User: The target is the bacterial addiction module toxin RelE: MSSSRKIPAIFYRNESGSEPVREWLKTLDKADRQTVGEDIAYVQYKWPIGKPRVDHLRGPIWEVRSKIGNRIARVLFAVEESEMILLHAFVKKTQQTNPADIELATKRLKEWINGQSN

The starting minibinder is: GITALELSDKLHQLVEYYVAGDDRGAGEVMREMLSSREKYEAFVAYMKFMHRVIVGYQKRSGEPLPADDRATVEAIEKYLKLLQEAYRRSQ

Predicted structure:
């Protein structure tokens, strides 16, 4: 029997109190938001998991991908102390996540760890 | 109120009882979830949500369900109806 218990998901929050991934999800139409949310929930339920929907990118940064129409939504996250921290999200048509996106997620994770908020 | 962690634990227990064929154990989980409207509504919503998450992920990935996910889907499909029937009778 595996440890199939759901880990909590936490939205990174910056100093102004904004949660970038939550705000990004609100920009999606209902069907796309539901798809992304379900894929995040599946990662929460099955963590740790890998391909095909989750890839390790660099250091502590992972990516869950969701097909939304003809586009790919990418949510960058880390798992710290059995919590899934949602750090950065975007839509790209390409197969690769840019280093700048990974660097932003990494910066946000360091801020979260150091302050347990922001 | 009942937390997401508690709901996850109860579904896990229900699935284990389903796999073991332990109807008494499954009945005990269901009776606990029937103890208040809040617990009942939350557990029904949670089971429906998890069913959608697992089945939706399978459809989008194209991969066969792992055995534990299949057991979860089967347990939900069996016990969701029974739970709802028991609640209706208790009204």
């Amino acid at each position: 029997m595996s440890s199939s218990r759901k880990i909590p998901a936490i939205f990174y929050r910056n100093e102004s109190g904004s949660e970038p991934v939550r705000e990004w999800l609100k920009t999606l139409d209902k069907a796309d938001r539901q798809t992304v949310g379900e894929d995040i929930a599946y990662v929460q339920y099955k963590w740790p998991i890998g391909k095909p929907r989750v890839d390790h990118l660099r250091g502590p940064i992972w990516e869950v991908r969701s097909k939304i129409g003809n586009r790919i939504a990418r949510v960058l996250f880390a798992v710290e102390e059995s919590e899934m921290i949602l750090l950065h999200a975007f839509v790209k048509k390409t197969q690769q996540t840019n280093p700048a996106d990974i660097e932003l997620a990494t910066k946000r994770l360091k801020e979260w760890i150091n302050g347990q908020s922001n | 109120g009942i937390t997401a962690l508690e709901l996850s634990d109860k579904l896990h227990q229900l699935v284990e009882y389903y796999v073991a064929g332990d109807d008494r154990g499954a009945g005990e989980v269901m009776r606990e979830m029937l103890s208040s409207r809040e617990k009942y509504e939350a557990f029904v919503a949670y089971m429906k949500f998890m069913h959608r998450v697992i089945v939706g992920y399978q459809k989008r990935s194209g991969e066969p369900l792992p055995a534990d996910d299949r057991a979860t889907v089967e347990a939900i499909e069996k016990y969701l109806k029974l739970l709802q029937e028991a609640y209706r009778r208790s009204q």

Model: Every structure and every effect on binding described here comes from computation, not from experiment.

User: The first round puts arginine in place of binder Tyr57, which rests against target Tyr42 and Arg53, and proline in place of Asp69, which bonds to target Tyr42 and Lys46. Does binding go down?

Model: Yes, it is predicted to go down, and no reliable pose emerges. Proline may disturb the binder's fourth helix, and arginine may repel target Arg53, but their effects cannot be separated.

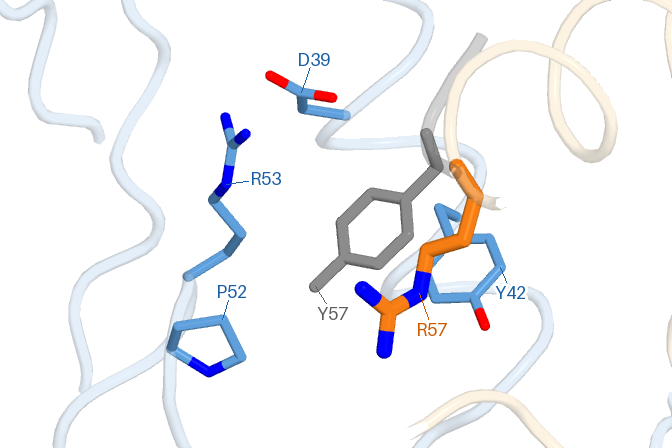
Arginine (orange) in place of binder Tyr57 (gray), overlaid on the earlier pose, with target Asp39, Tyr42 and Arg53 in blue. Dashes in these pictures mark polar contacts in a single prediction; a bond that most other predictions lack is treated as absent in the text.

User: Would a variant with methionine in place of binder His12, which grazes target Met1 and Ser2, outcompete the starting design?

Model: No, it would plausibly lose, and its modelled placement is uncertain. Histidine's faint contacts do not explain why.

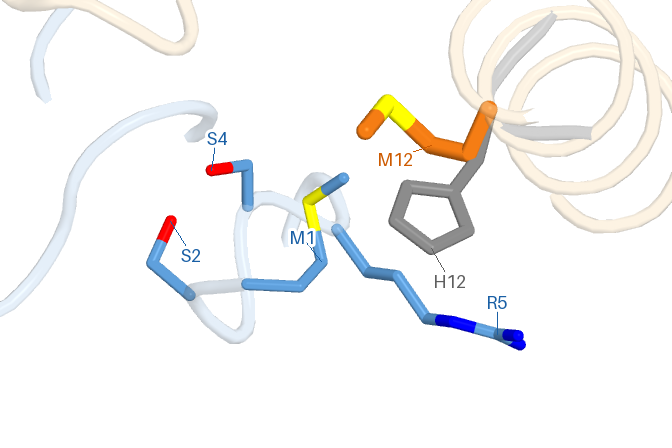
Methionine in place of His12, overlaid on the earlier pose near target Met1, Ser2, Ser4 and Arg5.

User: Binder Arg52 forms a salt bridge with target Glu38, and binder Thr72 hydrogen-bonds to target Tyr45. What is the expected effect of leucine in place of Arg52 and tyrosine in place of Thr72?

Model: They are expected to diminish binding, leaving no dependable pose. Leucine cannot pair with an acid, and tyrosine may be too bulky for threonine's spot; either could be responsible.

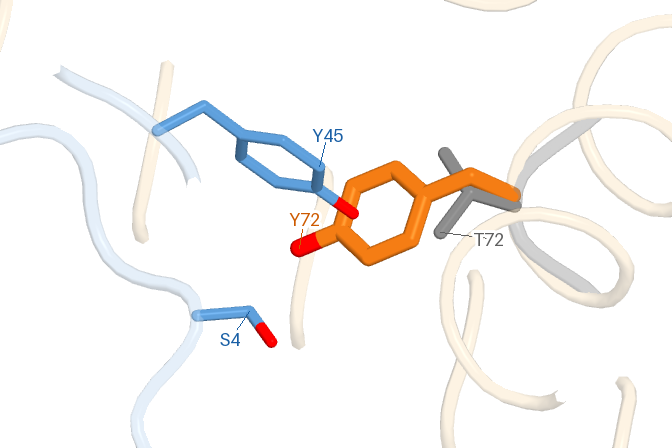
Tyrosine in place of Thr72, overlaid on the earlier pose beside target Ser4 and Tyr45.

User: Binder Arg60 lies against target Thr35 and pairs with target Glu38 and Asp39. How does leucine in its place fare, together with lysine in place of Arg52, Glu38's other partner?

Model: The variant is predicted to fare worse, with its position unresolved. Lysine keeps its charge, so stripping a positive partner from the target's acidic patch at binder position 60 is the likelier cause, though unproven.

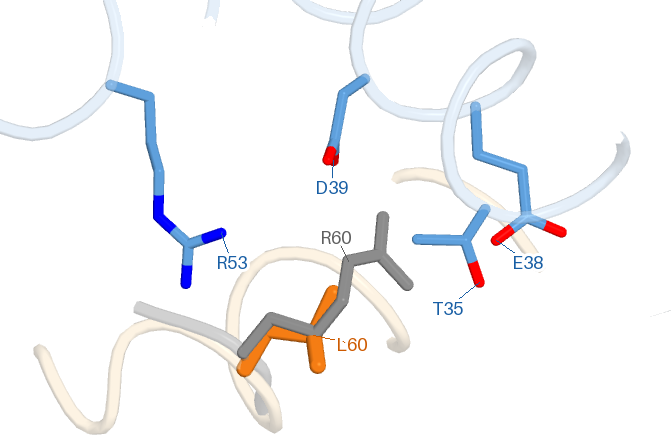
Leucine in place of Arg60, overlaid on the earlier pose by target Thr35, Glu38 and Asp39.

User: Tell me whether glutamate in place of binder Tyr57, the ring against target Tyr42 and Arg53, affects binding.

Model: It seems to: predicted binding weakens, and no new contacts can be trusted. This lone substitution suggests that aromatic packing is worth more here than a possible charge pair with target Arg53.

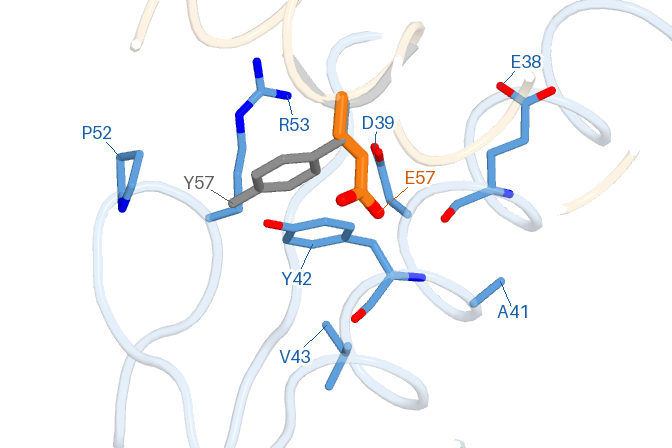
Glutamate in place of Tyr57, overlaid on the earlier pose among target Asp39, Tyr42 and Arg53.

User: Next come tyrosine in place of binder Arg60, at the target's acidic patch, and phenylalanine in place of Thr72, which bonds to target Tyr45. Does binding drop?

Model: Yes, the computed binding drops, without a clear pose. One substitution removes a charge and the other a hydroxyl, and the added rings apparently fail to compensate.

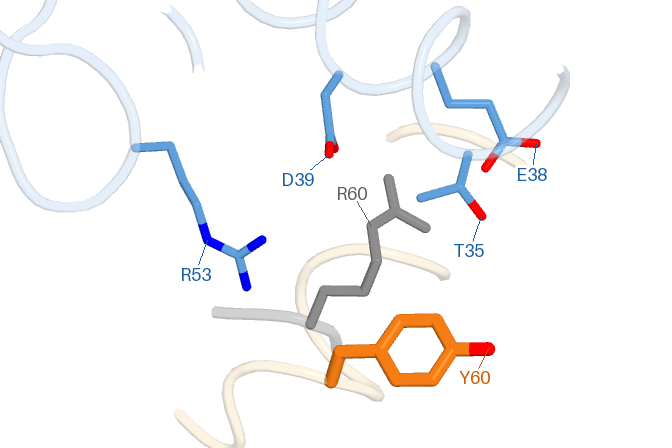
Tyrosine in place of Arg60, overlaid on the earlier pose by target Thr35, Glu38 and Asp39.

User: Binder Ile54 leans on target Tyr45. Would a variant with threonine in its place outcompete the starting design?

Model: No, it is predicted to lose, and the complex is poorly defined. Threonine is smaller and more polar, so it probably covers the target's aromatic surface less well.

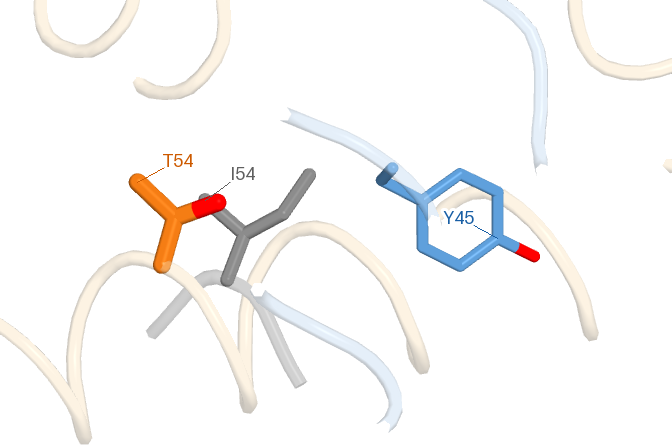
Threonine in place of Ile54, beside target Tyr45.

User: What should I expect from methionine in place of binder Tyr57, which contacts target Tyr42 and Arg53, plus glycine in place of Asp68, which pairs with target Lys46?

Model: Binding is expected to diminish, so the starting design is still the current lead. No credible arrangement appears. The lost ring, the lost salt bridge or glycine's tendency to loosen helices could each contribute.

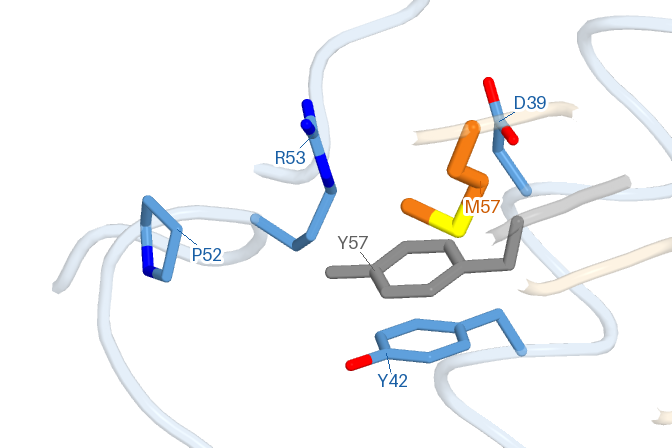
Methionine in place of Tyr57, with target Asp39, Tyr42 and Arg53.

User: How does aspartate in place of binder Thr72, the hydrogen-bond partner of target Tyr45, fare against the current lead?

Model: It fares far better in the prediction and becomes the current lead. Asp72 trades that hydrogen bond for a salt bridge with target Lys46, joining binder Asp68 and Asp69 in an acidic cluster that probably suits this basic spot.

The first helix also gains packing, with binder Leu5 and Ser8 against target Lys6 and binder Asp9 against target Arg5. Packing is lost between binder Ile54 and target Tyr45, and between binder Asp69 and target Lys46, so the whole binder may be settling differently.

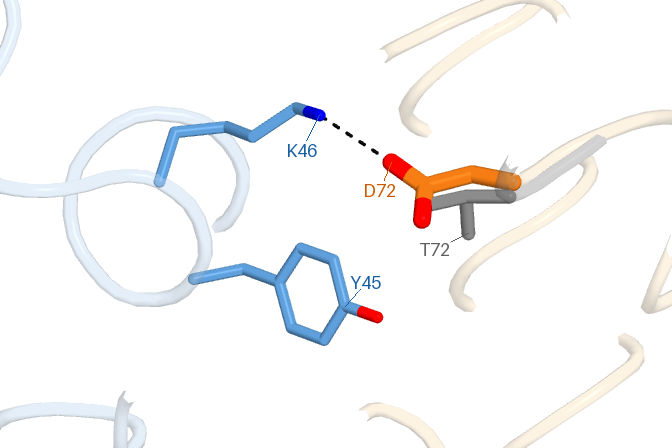
Aspartate in place of Thr72, with the old binder overlaid on the new pose near target Tyr45 and Lys46.

User: Binder Met50 sits against target Tyr45, and the binder's loop residue Pro66 against target Arg53. Tell me whether valine in place of Met50 and aspartate in place of Pro66 affect binding.

Model: They seem to: predicted binding weakens greatly. Val50 still reaches target Tyr45, but Asp66 only skims target Arg53. Binder Leu5 and Ser8 leave target Lys6, and binder His12 loses a hydrogen bond to the backbone of target Tyr45. A shorter side chain or a looser loop may shift the first helix away.

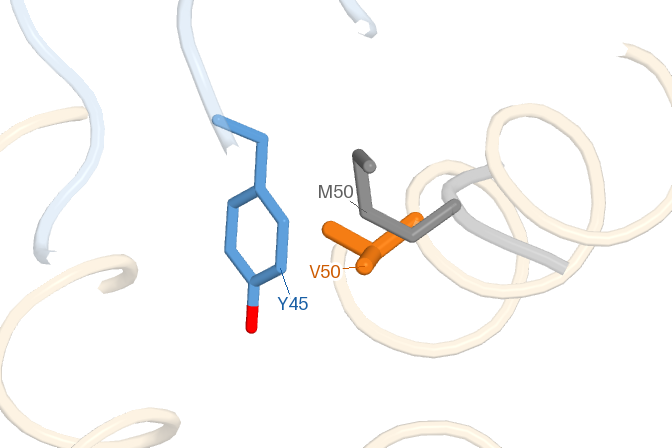
Valine in place of Met50, beside target Tyr45.

User: Now take glutamine in place of binder Arg60, partner of target Glu38 and Asp39, and valine in place of Asp69, which engages target Tyr42, Lys46 and Arg53. Does binding go down?

Model: Yes, it is predicted to fall steeply, with no trustworthy pose. Both substitutions remove a charge that complements the target, probably weakening two separate anchors at once.

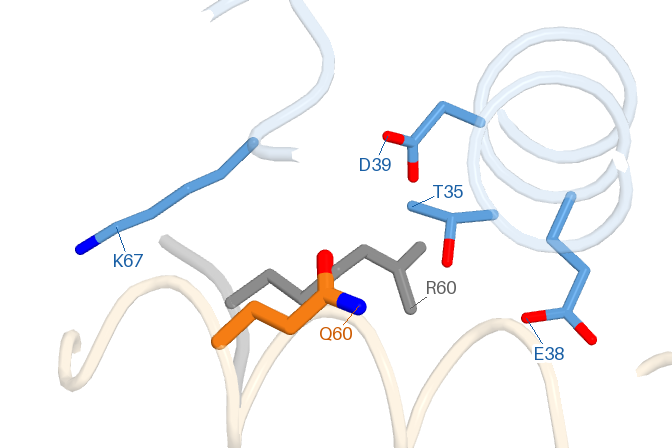
Glutamine in place of Arg60, overlaid on the earlier pose by target Thr35, Glu38, Asp39 and Lys67.

User: Binder Tyr46 brushes target Lys6 and Tyr45, while binder Asp68 pairs with target Lys46. Would arginine in place of Tyr46 and glutamate in place of Asp68 outcompete the current lead?

Model: No, that variant would plausibly lose by a wide margin, and its modelled position is doubtful. Arginine may be unwelcome near target Lys6, or glutamate may be too long for the existing salt bridge.

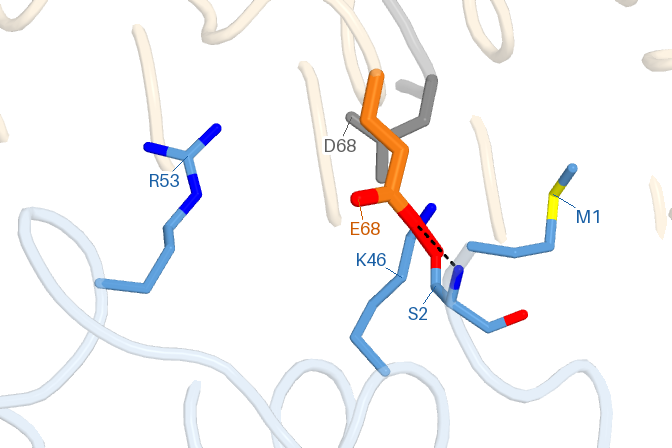
Glutamate in place of Asp68, with target Lys46 and Arg53.

User: What is the expected effect of asparagine in place of binder Ile54, which now rests on target Tyr42?

Model: It is expected to diminish binding sharply, and the pose becomes unreliable. Like threonine earlier, asparagine brings a polar group to a position that appears to need a nonpolar one.

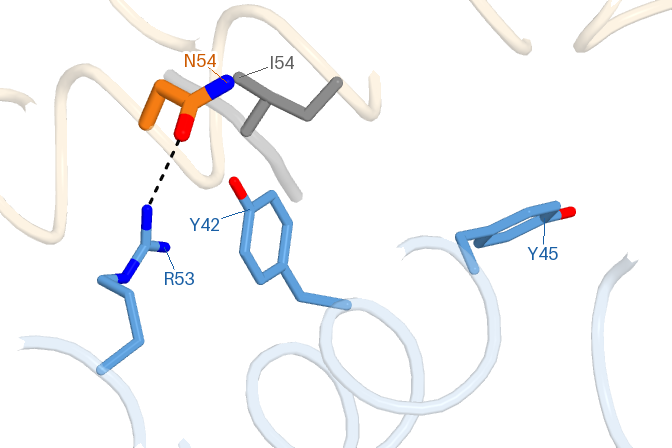
Asparagine in place of Ile54, among target Tyr42, Tyr45 and Arg53.

User: Binder Glu16 touches target Ser3, and binder Phe49 covers target Ala41. How does a variant fare with arginine in place of Glu16 and alanine in place of Phe49?

Model: It is computed to fare much worse, with no settled placement. Alanine probably leaves a gap over the small target Ala41, although the charge reversal could also matter.

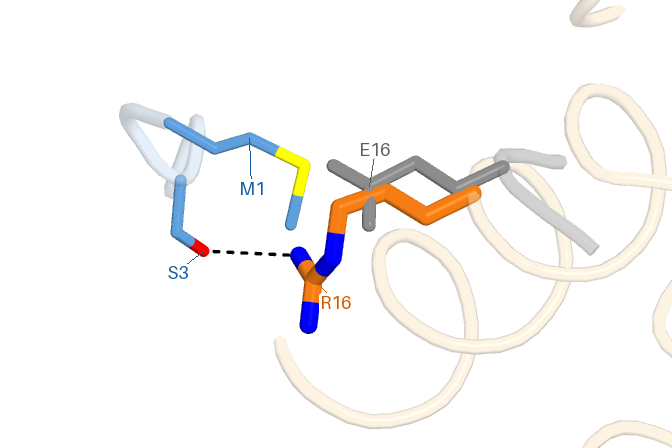
Arginine in place of Glu16, near target Met1 and Ser3.

User: Besides its packing, binder Tyr57 now hydrogen-bonds to the backbone of target Arg53. Tell me whether phenylalanine in its place affects binding, along with threonine in place of Asp72, which pairs with target Lys46.

Model: It seems so: predicted binding weakens greatly, and the new contacts are unclear. Undoing the valuable aspartate could be enough to explain this, so the cost of losing tyrosine's hydroxyl remains unknown.

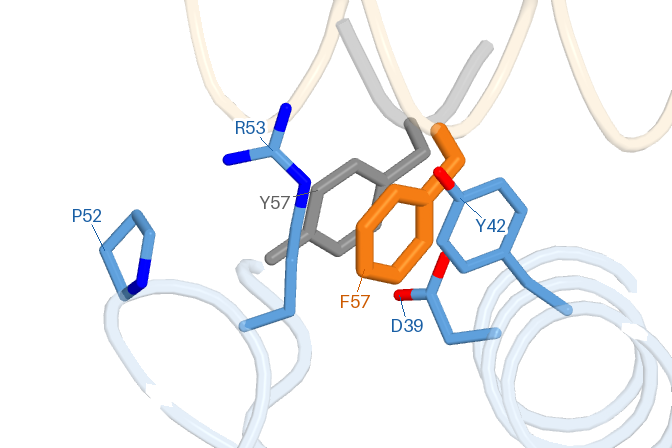
Phenylalanine in place of Tyr57, with target Asp39, Tyr42 and Arg53.

User: This round has threonine in place of binder Val15, which grazes target Tyr45, and tyrosine in place of Phe49, over target Ala41. Does binding go down?

Model: No, it is predicted to rise greatly instead, and both substitutions enter the current lead. Thr15 has no lasting target contact, while Tyr49 still covers target Ala41. Keeping a ring likely preserves that packing, but the contacts do not explain the gain or show which substitution supplies it.

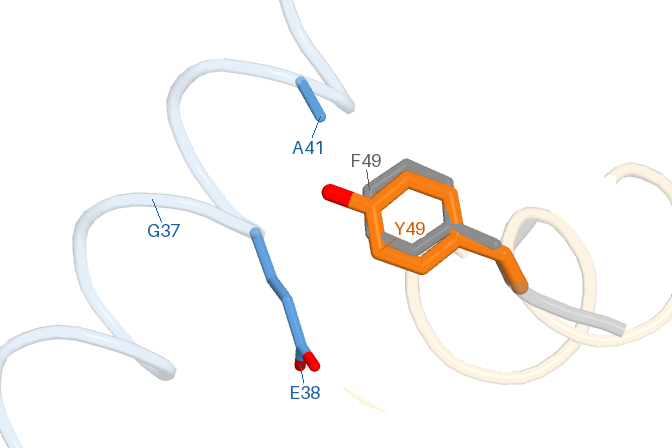
Tyrosine in place of Phe49, by target Gly37, Glu38 and Ala41.

User: Binder His12 now lies against target Arg5 and Tyr45, bonding to the latter's backbone, and binder Asp68 pairs with target Lys46 and Arg53. Would glutamine in place of His12 and glutamate in place of Asp68 outcompete the current lead?

Model: No, the variant is predicted to lose heavily. Gln12 hydrogen-bonds to target Ser4 and the backbone of target Arg5, and still touches target Tyr45, but without the backbone bond. Glu68 loses both salt bridges, and binder Tyr57 comes off target Tyr42.

New contacts from binder Glu16 to target Met1 and binder Arg60 to target Glu38 apparently do not make up for this. Both rounds with Glu68 suggest that the shorter aspartate fits better, though neither tests it alone.

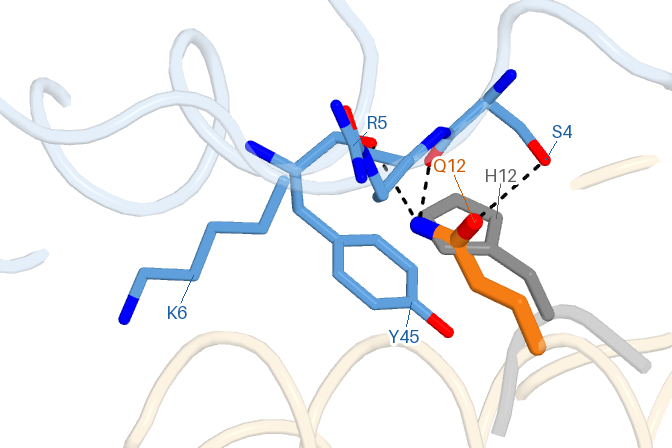
Glutamine in place of His12, among target Ser4, Arg5, Lys6 and Tyr45.

User: Neither Glu16 nor Ser61 of the binder holds a consistent target contact now. What is the expected effect of aspartate in place of Glu16 and arginine in place of Ser61?

Model: They are expected to enhance binding, and both are carried forward. Asp16 only brushes target Met1, Ser2 and Ser3, whereas Arg61 forms a salt bridge with target Asp39 and a hydrogen bond to the backbone of target Arg65. Binder Tyr49 gains packing with target Glu38, binder Tyr57 reaches target Val64, and binder Gln58 bonds to target Tyr42.

Arginine's long reach into the acidic patch is a plausible reason, but the two substitutions are not tested apart.

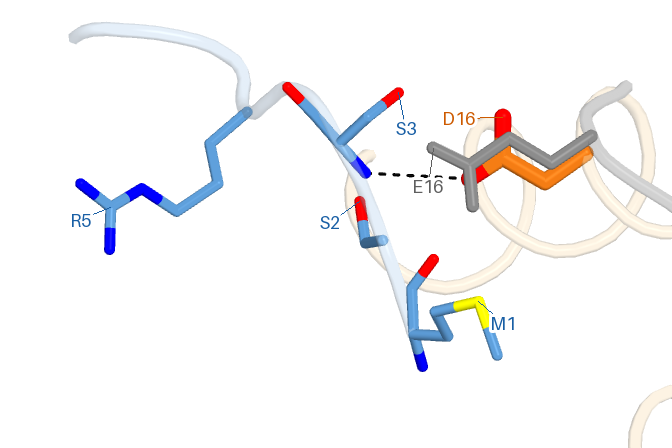
Aspartate in place of Glu16, near target Met1, Ser2, Ser3 and Arg5.

User: Binder Arg60 contacts target Thr35 and Asp39, and binder Asp69 bonds to target Tyr42, Lys46 and Arg53. How do lysine in place of Arg60 and phenylalanine in place of Asp69 fare?

Model: They fare far worse in the prediction, with no convincing pose, so the current lead stays. Phenylalanine can make neither aspartate's salt bridges nor its hydrogen bond, which probably matters more than the milder change to lysine.

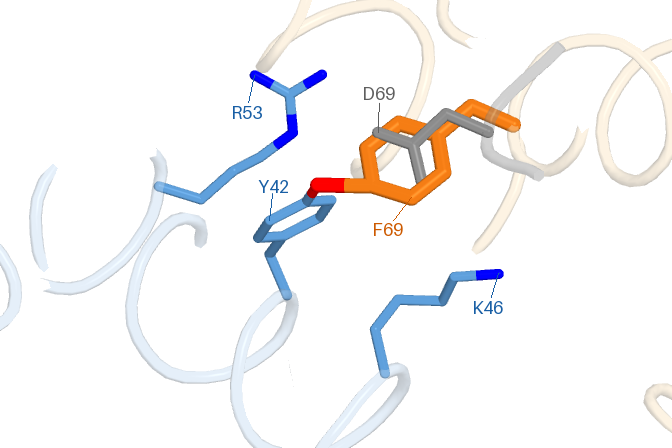
Phenylalanine in place of Asp69, with target Tyr42, Lys46 and Arg53.

User: Which design is best overall?

Model: The current lead, carrying Thr15, Asp16, Tyr49, Arg61 and Asp72, has a confidently modelled interface and is predicted to bind far better than the start. Its sequence is: GITALELSDKLHQLTDYYVAGDDRGAGEVMREMLSSREKYEAFVAYMKYMHRVIVGYQKRRGEPLPADDRADVEAIEKYLKLLQEAYRRSQ

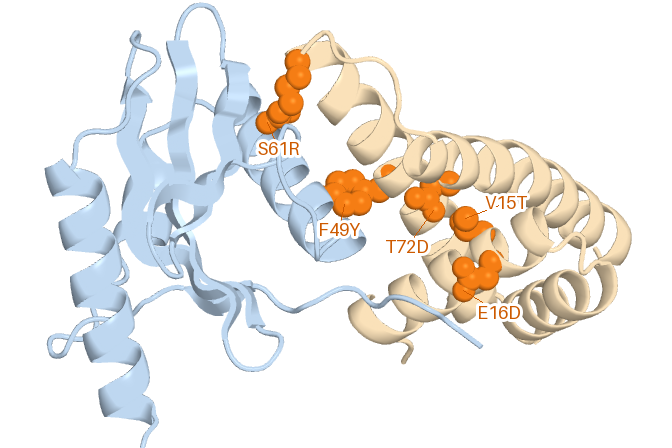
The whole final complex, with the target in pale blue, the binder in pale orange and the side chains that differ from the start as orange spheres.

User: What does this target want from a binder?

Model: The predictions favor nonpolar packing flanked by matching charges. On the binder's third helix, that means aromatic rings at 49 and 57, with Met50, Val53 and Ile54, together covering target Ala41, Tyr42 and Tyr45. Arginines at binder positions 52, 60 and 61 meet target Glu38 and Asp39, while aspartates at 68, 69 and 72 on the fourth helix meet the target's Lys46 and Arg53 patch. On the first helix, Leu5, Ser8, Leu11 and His12 hold the target's N-terminal loop and Tyr45.

The single substitutions argue against a polar residue at binder position 54, glutamate at 57 and methionine at 12, and strongly for aspartate over threonine at 72. Less certainly, because these changes come in pairs, the predictions disfavor neutralizing either charged cluster, lengthening binder Asp68, shrinking the side chains at 49 or 50, and replacing binder Pro66.